Side-chain changes in a minibinder against a bacterial DUF6841 domain-containing protein

The site on this bacterial DUF6841 domain-containing protein poses a problem of mixed chemistry. A leucine-rich helix lies beside a helix that mingles acidic and nonpolar side chains, with a strand nearby, so a binder must cover greasy surface without burying unpaired charges.

The target sequence is: MNLLRRLKFLFLVLLIAGTAAGQAEAETSDVMALATLDRFMHAFNDQDIKAWAATLHYPHVRFASSQVMIYDSATSFQDRSVFPALQATGWHHSLWTSRTITLSSDTKVHIDTEFERQNANNHTIGRYRSLYIVTKKDGHWGIQARSSLAP

The starting binder, a helical minibinder of 94 residues, is: GMTFQDIDKLNISAEEKKELGQKFAEKYAKEILENGSFDAIVNLIAVTVKYAGKEEAKDFFFEFAKEIKSEEARNYFLNRVYSFYGGKAPYYYR

This is the structural model for those sequences.
């Protein structure tokens, strides 16, 4: 049986309504929120500031280094270059090492993360915990806020 | 363009919404197999979980991954599936 026929069969199974429907919606939100973090990390590693800004919702709030930073727009986010500052530390790329969903609804997901900063030889130069709050607005998922222990 | 997320906005029956969800899932599956599209990977997983069920879709996702020709796309797909079904498993973009 080919894969498309298997896919069609999968959708023929009768779904029990009620609690199952609410659980399915929350599980869909988890998939979309995790994918948003993937796009964030991919754009960040590519140093694509425009694509990186596009993964956020605005106003975007960052709590880090004893500061509350509020970015009102993608434009205000893009007028700061973090990449030379990071590269001065030996940074080459980052990766998610852990992502745990701690709150989930149809419009909001909280993700407790751990990520590493690595040099060009794939040696870890820092490991950090951060909380990401991802929201759905007008059918689009974006990172609304993050709280980071990263410098 | 219209995505599966717009289905709920339609004034149609639950059965008709499930049928549209299935058609979107086929579209995304073809896009993954033809182009290795990361957006299609996310959308296939999300629409199938929403309209066919998380536990019902599990075996299909692991079998589907075997047919993805691009190693990069296949690894991304598997990492998404492992993270979703295995909970706190490490997750890497490659």

All structures here are computed, and every binding outcome comes from a predicted score rather than a measurement. Each step applies changes to the running best binder, initially the starting design.

Step 1 makes A46G and E67D. Binder Ala46, in helix 3, rests on target Val31, and Glu67, in helix 4, touches target Leu3. The pair is predicted to be neutral and is not kept. Gly46 only grazes the target, while Asp67 forms a salt bridge with target Arg6. Binder Glu26 loses its bridge to target Lys8, so gains and losses may cancel.

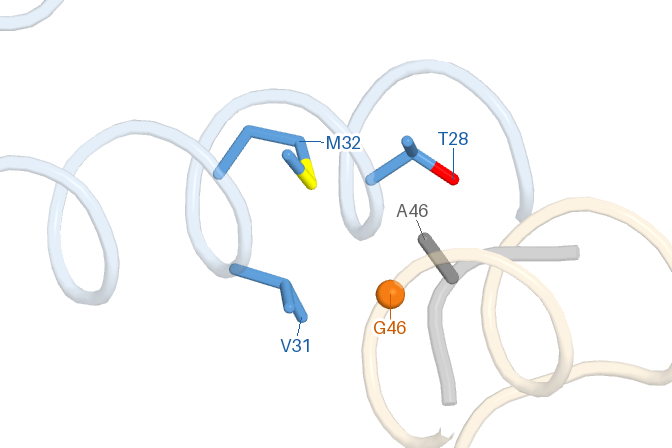
A46G is shown with the old residue in gray, the new one in orange, and target Thr28, Val31 and Met32 in blue. Here and below, any dashes link polar atoms that lie close in one sampled model; the text follows the consensus of the predictions, so the two can differ.

Step 2 combines E55K and E63Y in helix 4. Glu55 has no steady target contact, and Glu63 lies against target Arg6. Computed binding goes up, and this becomes the running best. Lys55 also lacks a steady partner, Tyr63 meets target Leu10, and a shifted pose brings binder Leu33 onto target Leu3. Added nonpolar contact may help, but neither change can be credited alone.

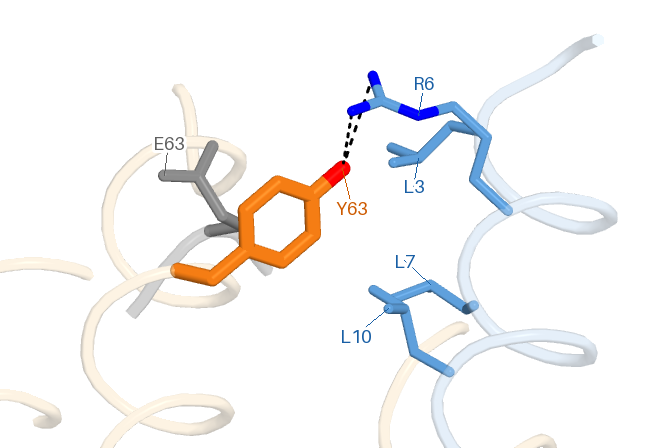
E63Y is shown with target Leu3, Arg6, Leu7 and Leu10.

Step 3 tries K9R and K50Q. Lys9, in helix 1, makes no lasting contact, whereas Lys50, in helix 3, forms a salt bridge with target Glu25 and touches target Thr28. Predicted binding is far weaker, and both changes are dropped. The variant cannot be placed confidently. Loss of the charge pair is a plausible cause, since glutamine is uncharged.

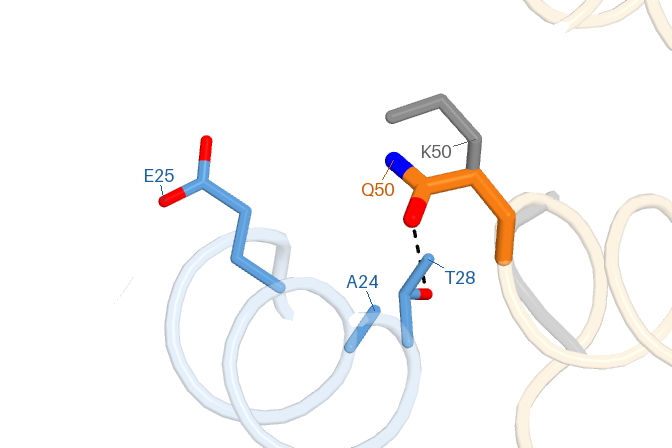
K50Q is shown with target Ala24, Glu25 and Thr28.

Step 4 introduces F38H and Y51R in helix 3. Phe38 leans on target Arg39 and His42, and Tyr51 brushes target Leu15. The variant comes out behind in the prediction and is discarded. No reliable pose emerges, so contacts cannot explain the result, although arginine may be a poor neighbor for the nonpolar surface around target Leu15.

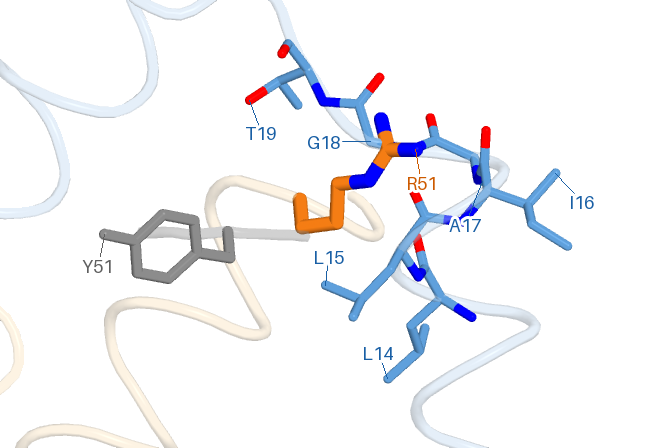
Y51R, laid onto the earlier design's pose, is shown with target Leu14 through Thr19.

Step 5 pairs F38R with E56I. Binder Phe38 again starts against target Arg39 and His42, while Glu56, in helix 4, just reaches target Leu14 and Thr19. Computed binding is about unchanged, and the running best stands. Arg38 retains only a faint contact with target His42, while Ile56 settles on target Leu14 and Ala17, perhaps offsetting the loss of the ring.

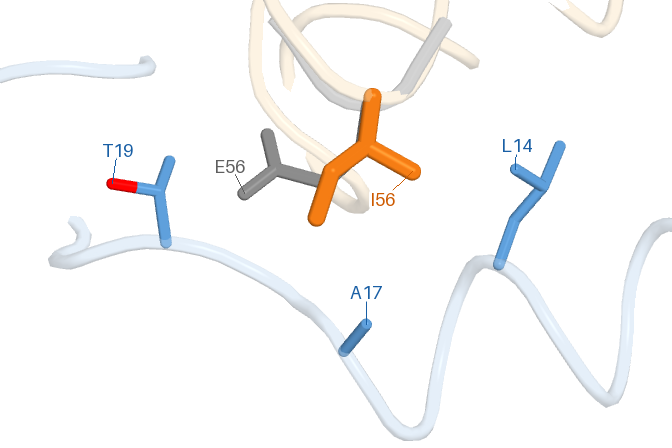
E56I is shown with target Leu14, Ala17 and Thr19.

Step 6 makes D39G and T48W in helix 3. Asp39 forms a salt bridge with target Arg39, and Thr48 lightly touches target Phe11 and Leu14. The pair is predicted to be strongly deleterious and is rejected. The pose is uncertain. Glycine removes the bridge and may loosen the helix, while tryptophan may be too bulky here, and either could be responsible.

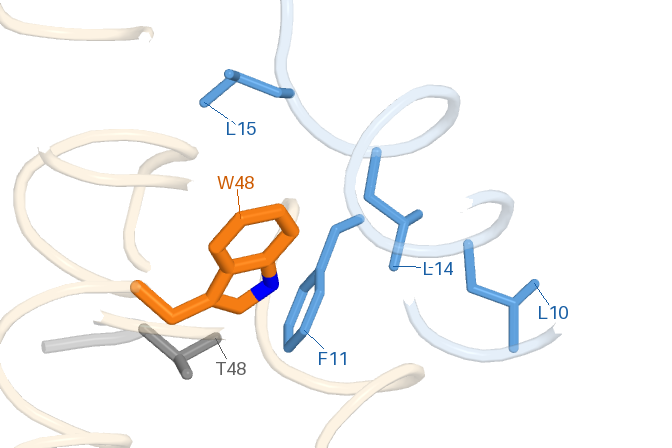
T48W is shown with target Leu10, Phe11, Leu14 and Leu15.

Step 7 tests A29L and T48S. Ala29, in helix 2, scarcely reaches target Leu7, and Thr48 skims target Phe11 and Leu14. Predicted binding is stronger, and both changes are carried forward. Leu29 now sits against target Leu7, and Ser48 against target Phe11. The longer side chain may fill a gap while the smaller one allows a closer fit.

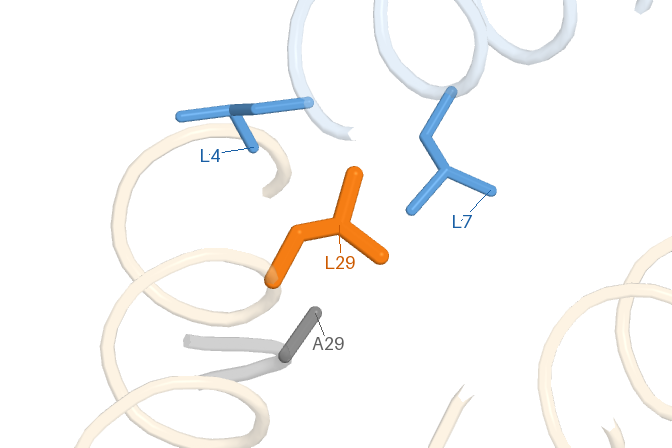
A29L is shown with target Leu4 and Leu7.

Step 8 is the single change R80L, in helix 5. Arg80 forms a salt bridge with target Asp38 but also lies near the like charge of target Arg99. The variant is far superior by the score and becomes the running best. Leu80 packs against target Leu34, and the pose shifts, rearranging the contacts of binder helix 2. Relieving repulsion and covering a nonpolar side chain probably outweigh the lost bridge.

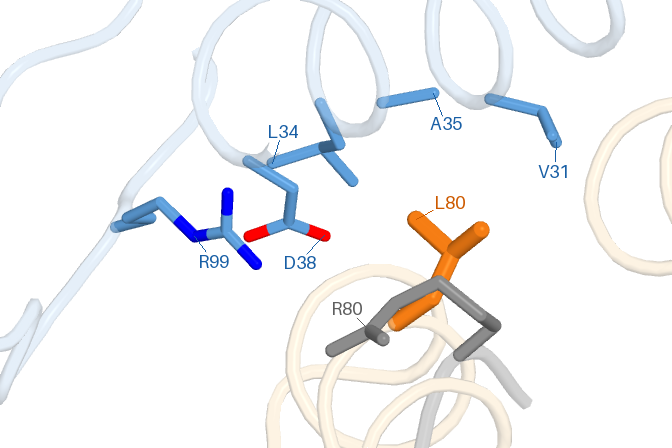
R80L is shown with target Val31, Leu34, Ala35, Asp38 and Arg99.

Step 9 combines K50N and F64Y. Binder Lys50 pairs with target Glu25 and touches target Thr28, while Phe64, in helix 4, contacts target Leu3. Computed binding goes down sharply, and neither change is kept. Asn50 hydrogen-bonds to target Thr28 but lacks the salt bridge, and Tyr64 stays on target Leu3. Together with step 3, this suggests that the charge at binder position 50 matters, although neither step isolates it.

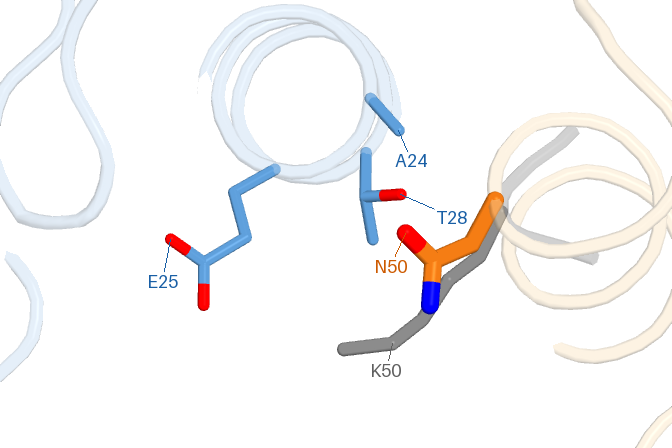
K50N is shown with target Ala24, Glu25 and Thr28.

Step 10 introduces F4R and F84R. Phe4, in helix 1, grazes target Thr28, while Phe84, in helix 5, spans target Glu27, Asp30, Val31 and Leu34. The variant comes out far behind in the prediction and is set aside. It has no dependable pose. Despite the nearby acids, position 84 may need a nonpolar side chain, though F4R could also contribute.

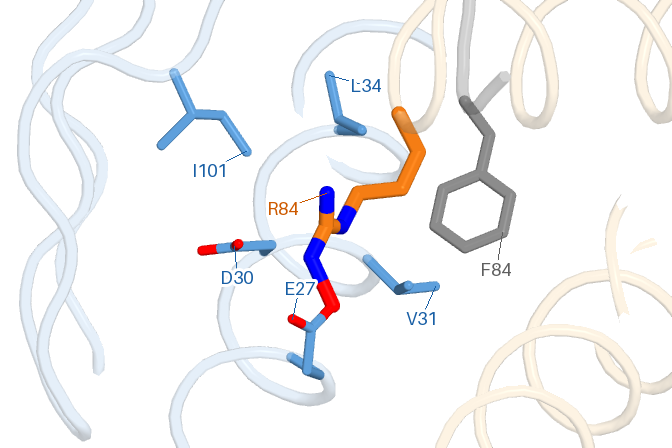
F84R is shown with target Glu27, Asp30, Val31, Leu34 and Ile101.

Step 11 makes A57S and G86F. Ala57, in helix 4, touches target Leu10, and Gly86, in helix 5, has no steady partner. The pair is predicted to be beneficial and joins the running best. Ser57 only brushes target Leu14, and Phe86 makes no lasting contact. The pose shifts, bringing binder Lys18 and Gln22 onto target Leu15, but the changed residues' own contacts do not explain the gain.

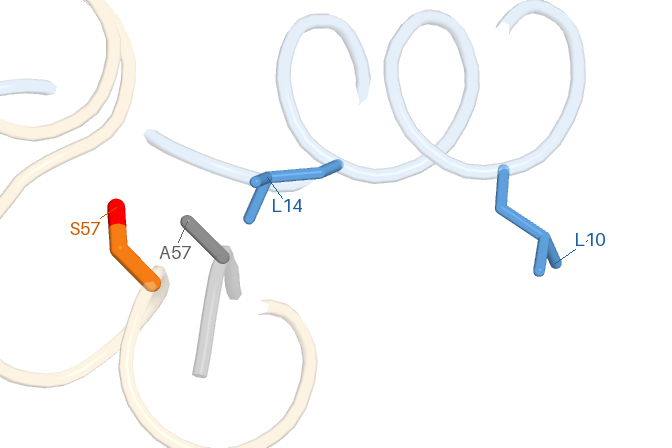
A57S is shown with target Leu10 and Leu14.

Step 12 tries K30Y and Y63E. Lys30, in helix 2, lies on target Leu4, while Tyr63 hydrogen-bonds to target Arg6 and covers target Leu7 and Leu10. The variant is about level by the score and is not adopted. Tyr30 hardly touches target Leu4, and Glu63 rests on target Arg6. Binder Lys18 finds new hydrogen bonds to the target backbone, which may compensate.

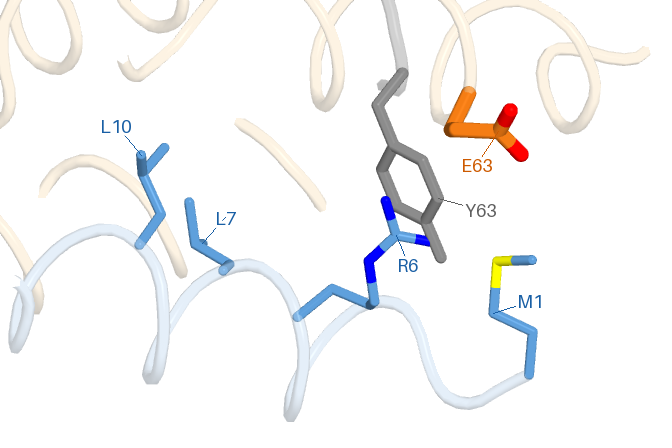
Y63E is shown with target Met1, Arg6, Leu7 and Leu10.

Step 13 pairs N79S with F84L in helix 5. Asn79 just reaches target Arg99, and Phe84 covers target Glu27, Asp30, Val31 and Leu34. Predicted binding is much the same, so the running best stays. Ser79 remains marginal, while Leu84 keeps target Val31 and Leu34, and the binder's tail adjusts along the target strand. The nonpolar contacts may therefore be the important part of the ring's role.

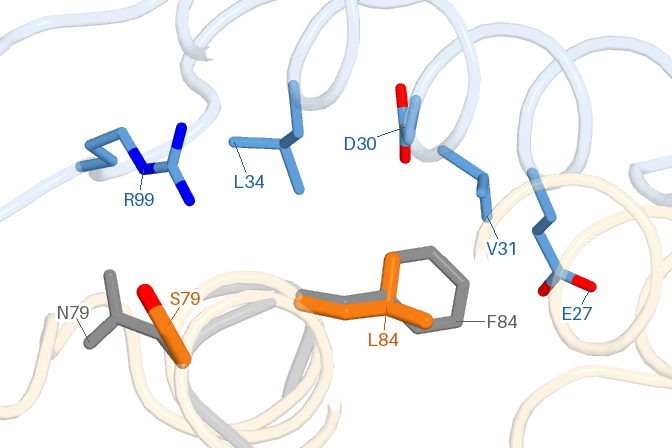
F84L and N79S are shown with target Glu27, Asp30, Val31, Leu34 and Arg99.

Step 14 tests A52V and G87N. Ala52, in helix 3, contacts target Leu14 and Leu15, and Gly87, in the tail loop, shares a backbone hydrogen bond with target Arg99. The changes are predicted to be neutral and are not retained. Val52 adds contact with target Phe11, and Asn87 keeps the backbone bond while touching target Thr100. Both positions appear to have spare room, but filling it brings no evident gain.

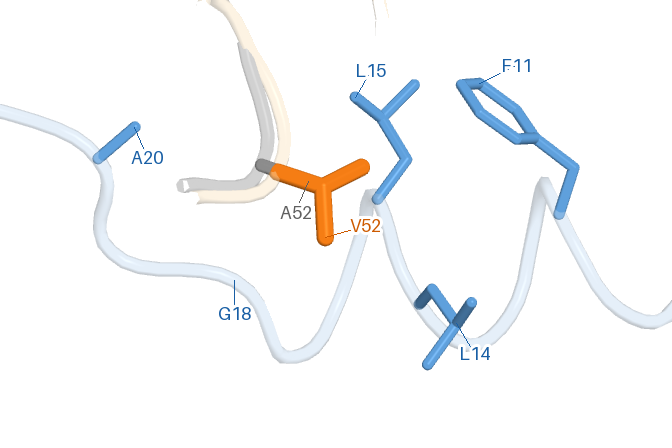
A52V is shown with target Phe11, Leu14, Leu15, Gly18 and Ala20.

Step 15 combines Y63E and F77L. Binder Tyr63 engages target Arg6, Leu7 and Leu10, while Phe77, in helix 5, has no steady target contact. Computed binding holds about even, leaving the running best in place. Glu63 only skims target Arg6, and Leu77 still lacks a partner. Binder Ala25 picks up target Leu7, possibly making up for the missing ring.

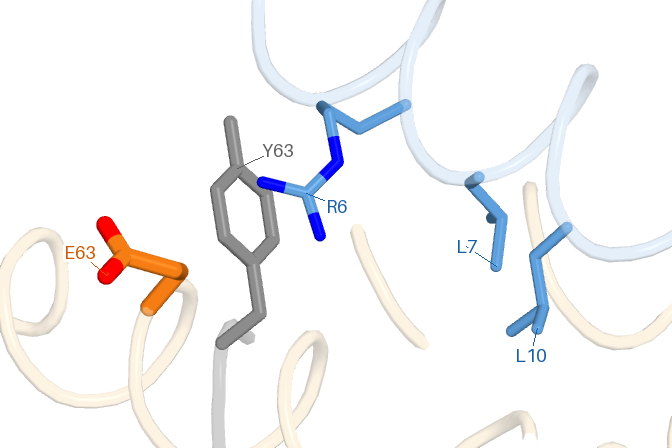
Y63E is shown with target Arg6, Leu7 and Leu10.

Step 16 makes K18R and Y63D. Lys18, in helix 2, touches target Leu15 and hydrogen-bonds to its backbone, and Tyr63 contacts target Arg6, Leu7 and Leu10. The variant comes out roughly even in the prediction and is not kept. Arg18 bonds to the backbone of target Phe11, and Asp63 forms a salt bridge with target Arg6. With steps 12 and 15, this suggests that the tyrosine is dispensable in this background.

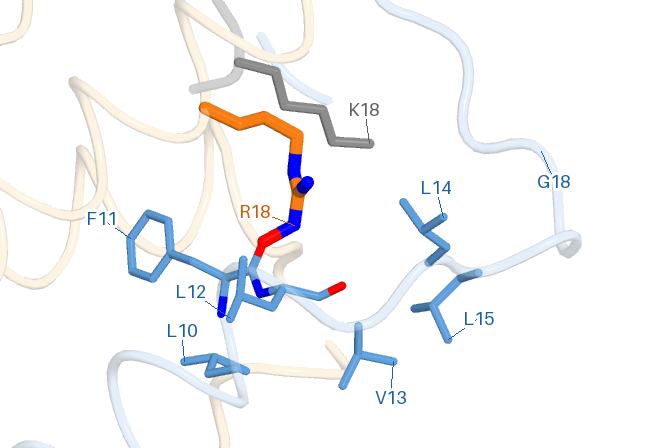
K18R is shown with target Leu10 through Leu15 and Gly18.

The overall best is the design from step 11, whose predicted binding is far stronger than that of the start and whose modelled interface is confident. It carries A29L, T48S, E55K, A57S, E63Y, R80L and G86F.

Its sequence is: GMTFQDIDKLNISAEEKKELGQKFAEKYLKEILENGSFDAIVNLIAVSVKYAGKKESKDFFFYFAKEIKSEEARNYFLNLVYSFYFGKAPYYYR

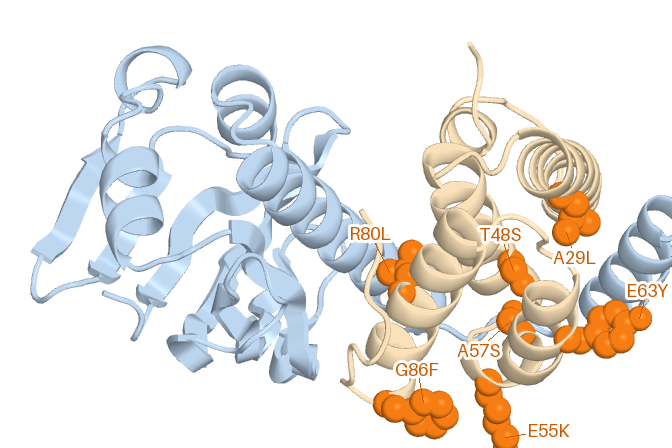
The final complex is shown with the target in pale blue, the binder in pale orange, and the side chains that differ from the start as orange spheres.

The predictions favor a binder that covers the nonpolar faces of both target helices. Binder Ala25, Leu29, Leu33, Ala52, Phe60 and Phe64 meet the leucine-rich helix, while binder Val42, Ile45, Leu80 and Phe84 cover the patch around target Val31 and Leu34. The clearest preference, and the only one isolated, is for leucine over arginine at binder position 80, near target Arg99. Paired changes suggest a nonpolar side chain at binder position 84, a small one at 48, leucine at 29, and a positive charge at 50 facing target Glu25. The binder's tail adds backbone hydrogen bonds to the target strand, and binder position 63 accepts either tyrosine or an acid.

The predictions disfavor arginine at binder position 80 and, less certainly because other changes came with them, an uncharged amide at 50, arginine at 51 or 84, and tryptophan at 48 together with glycine at 39.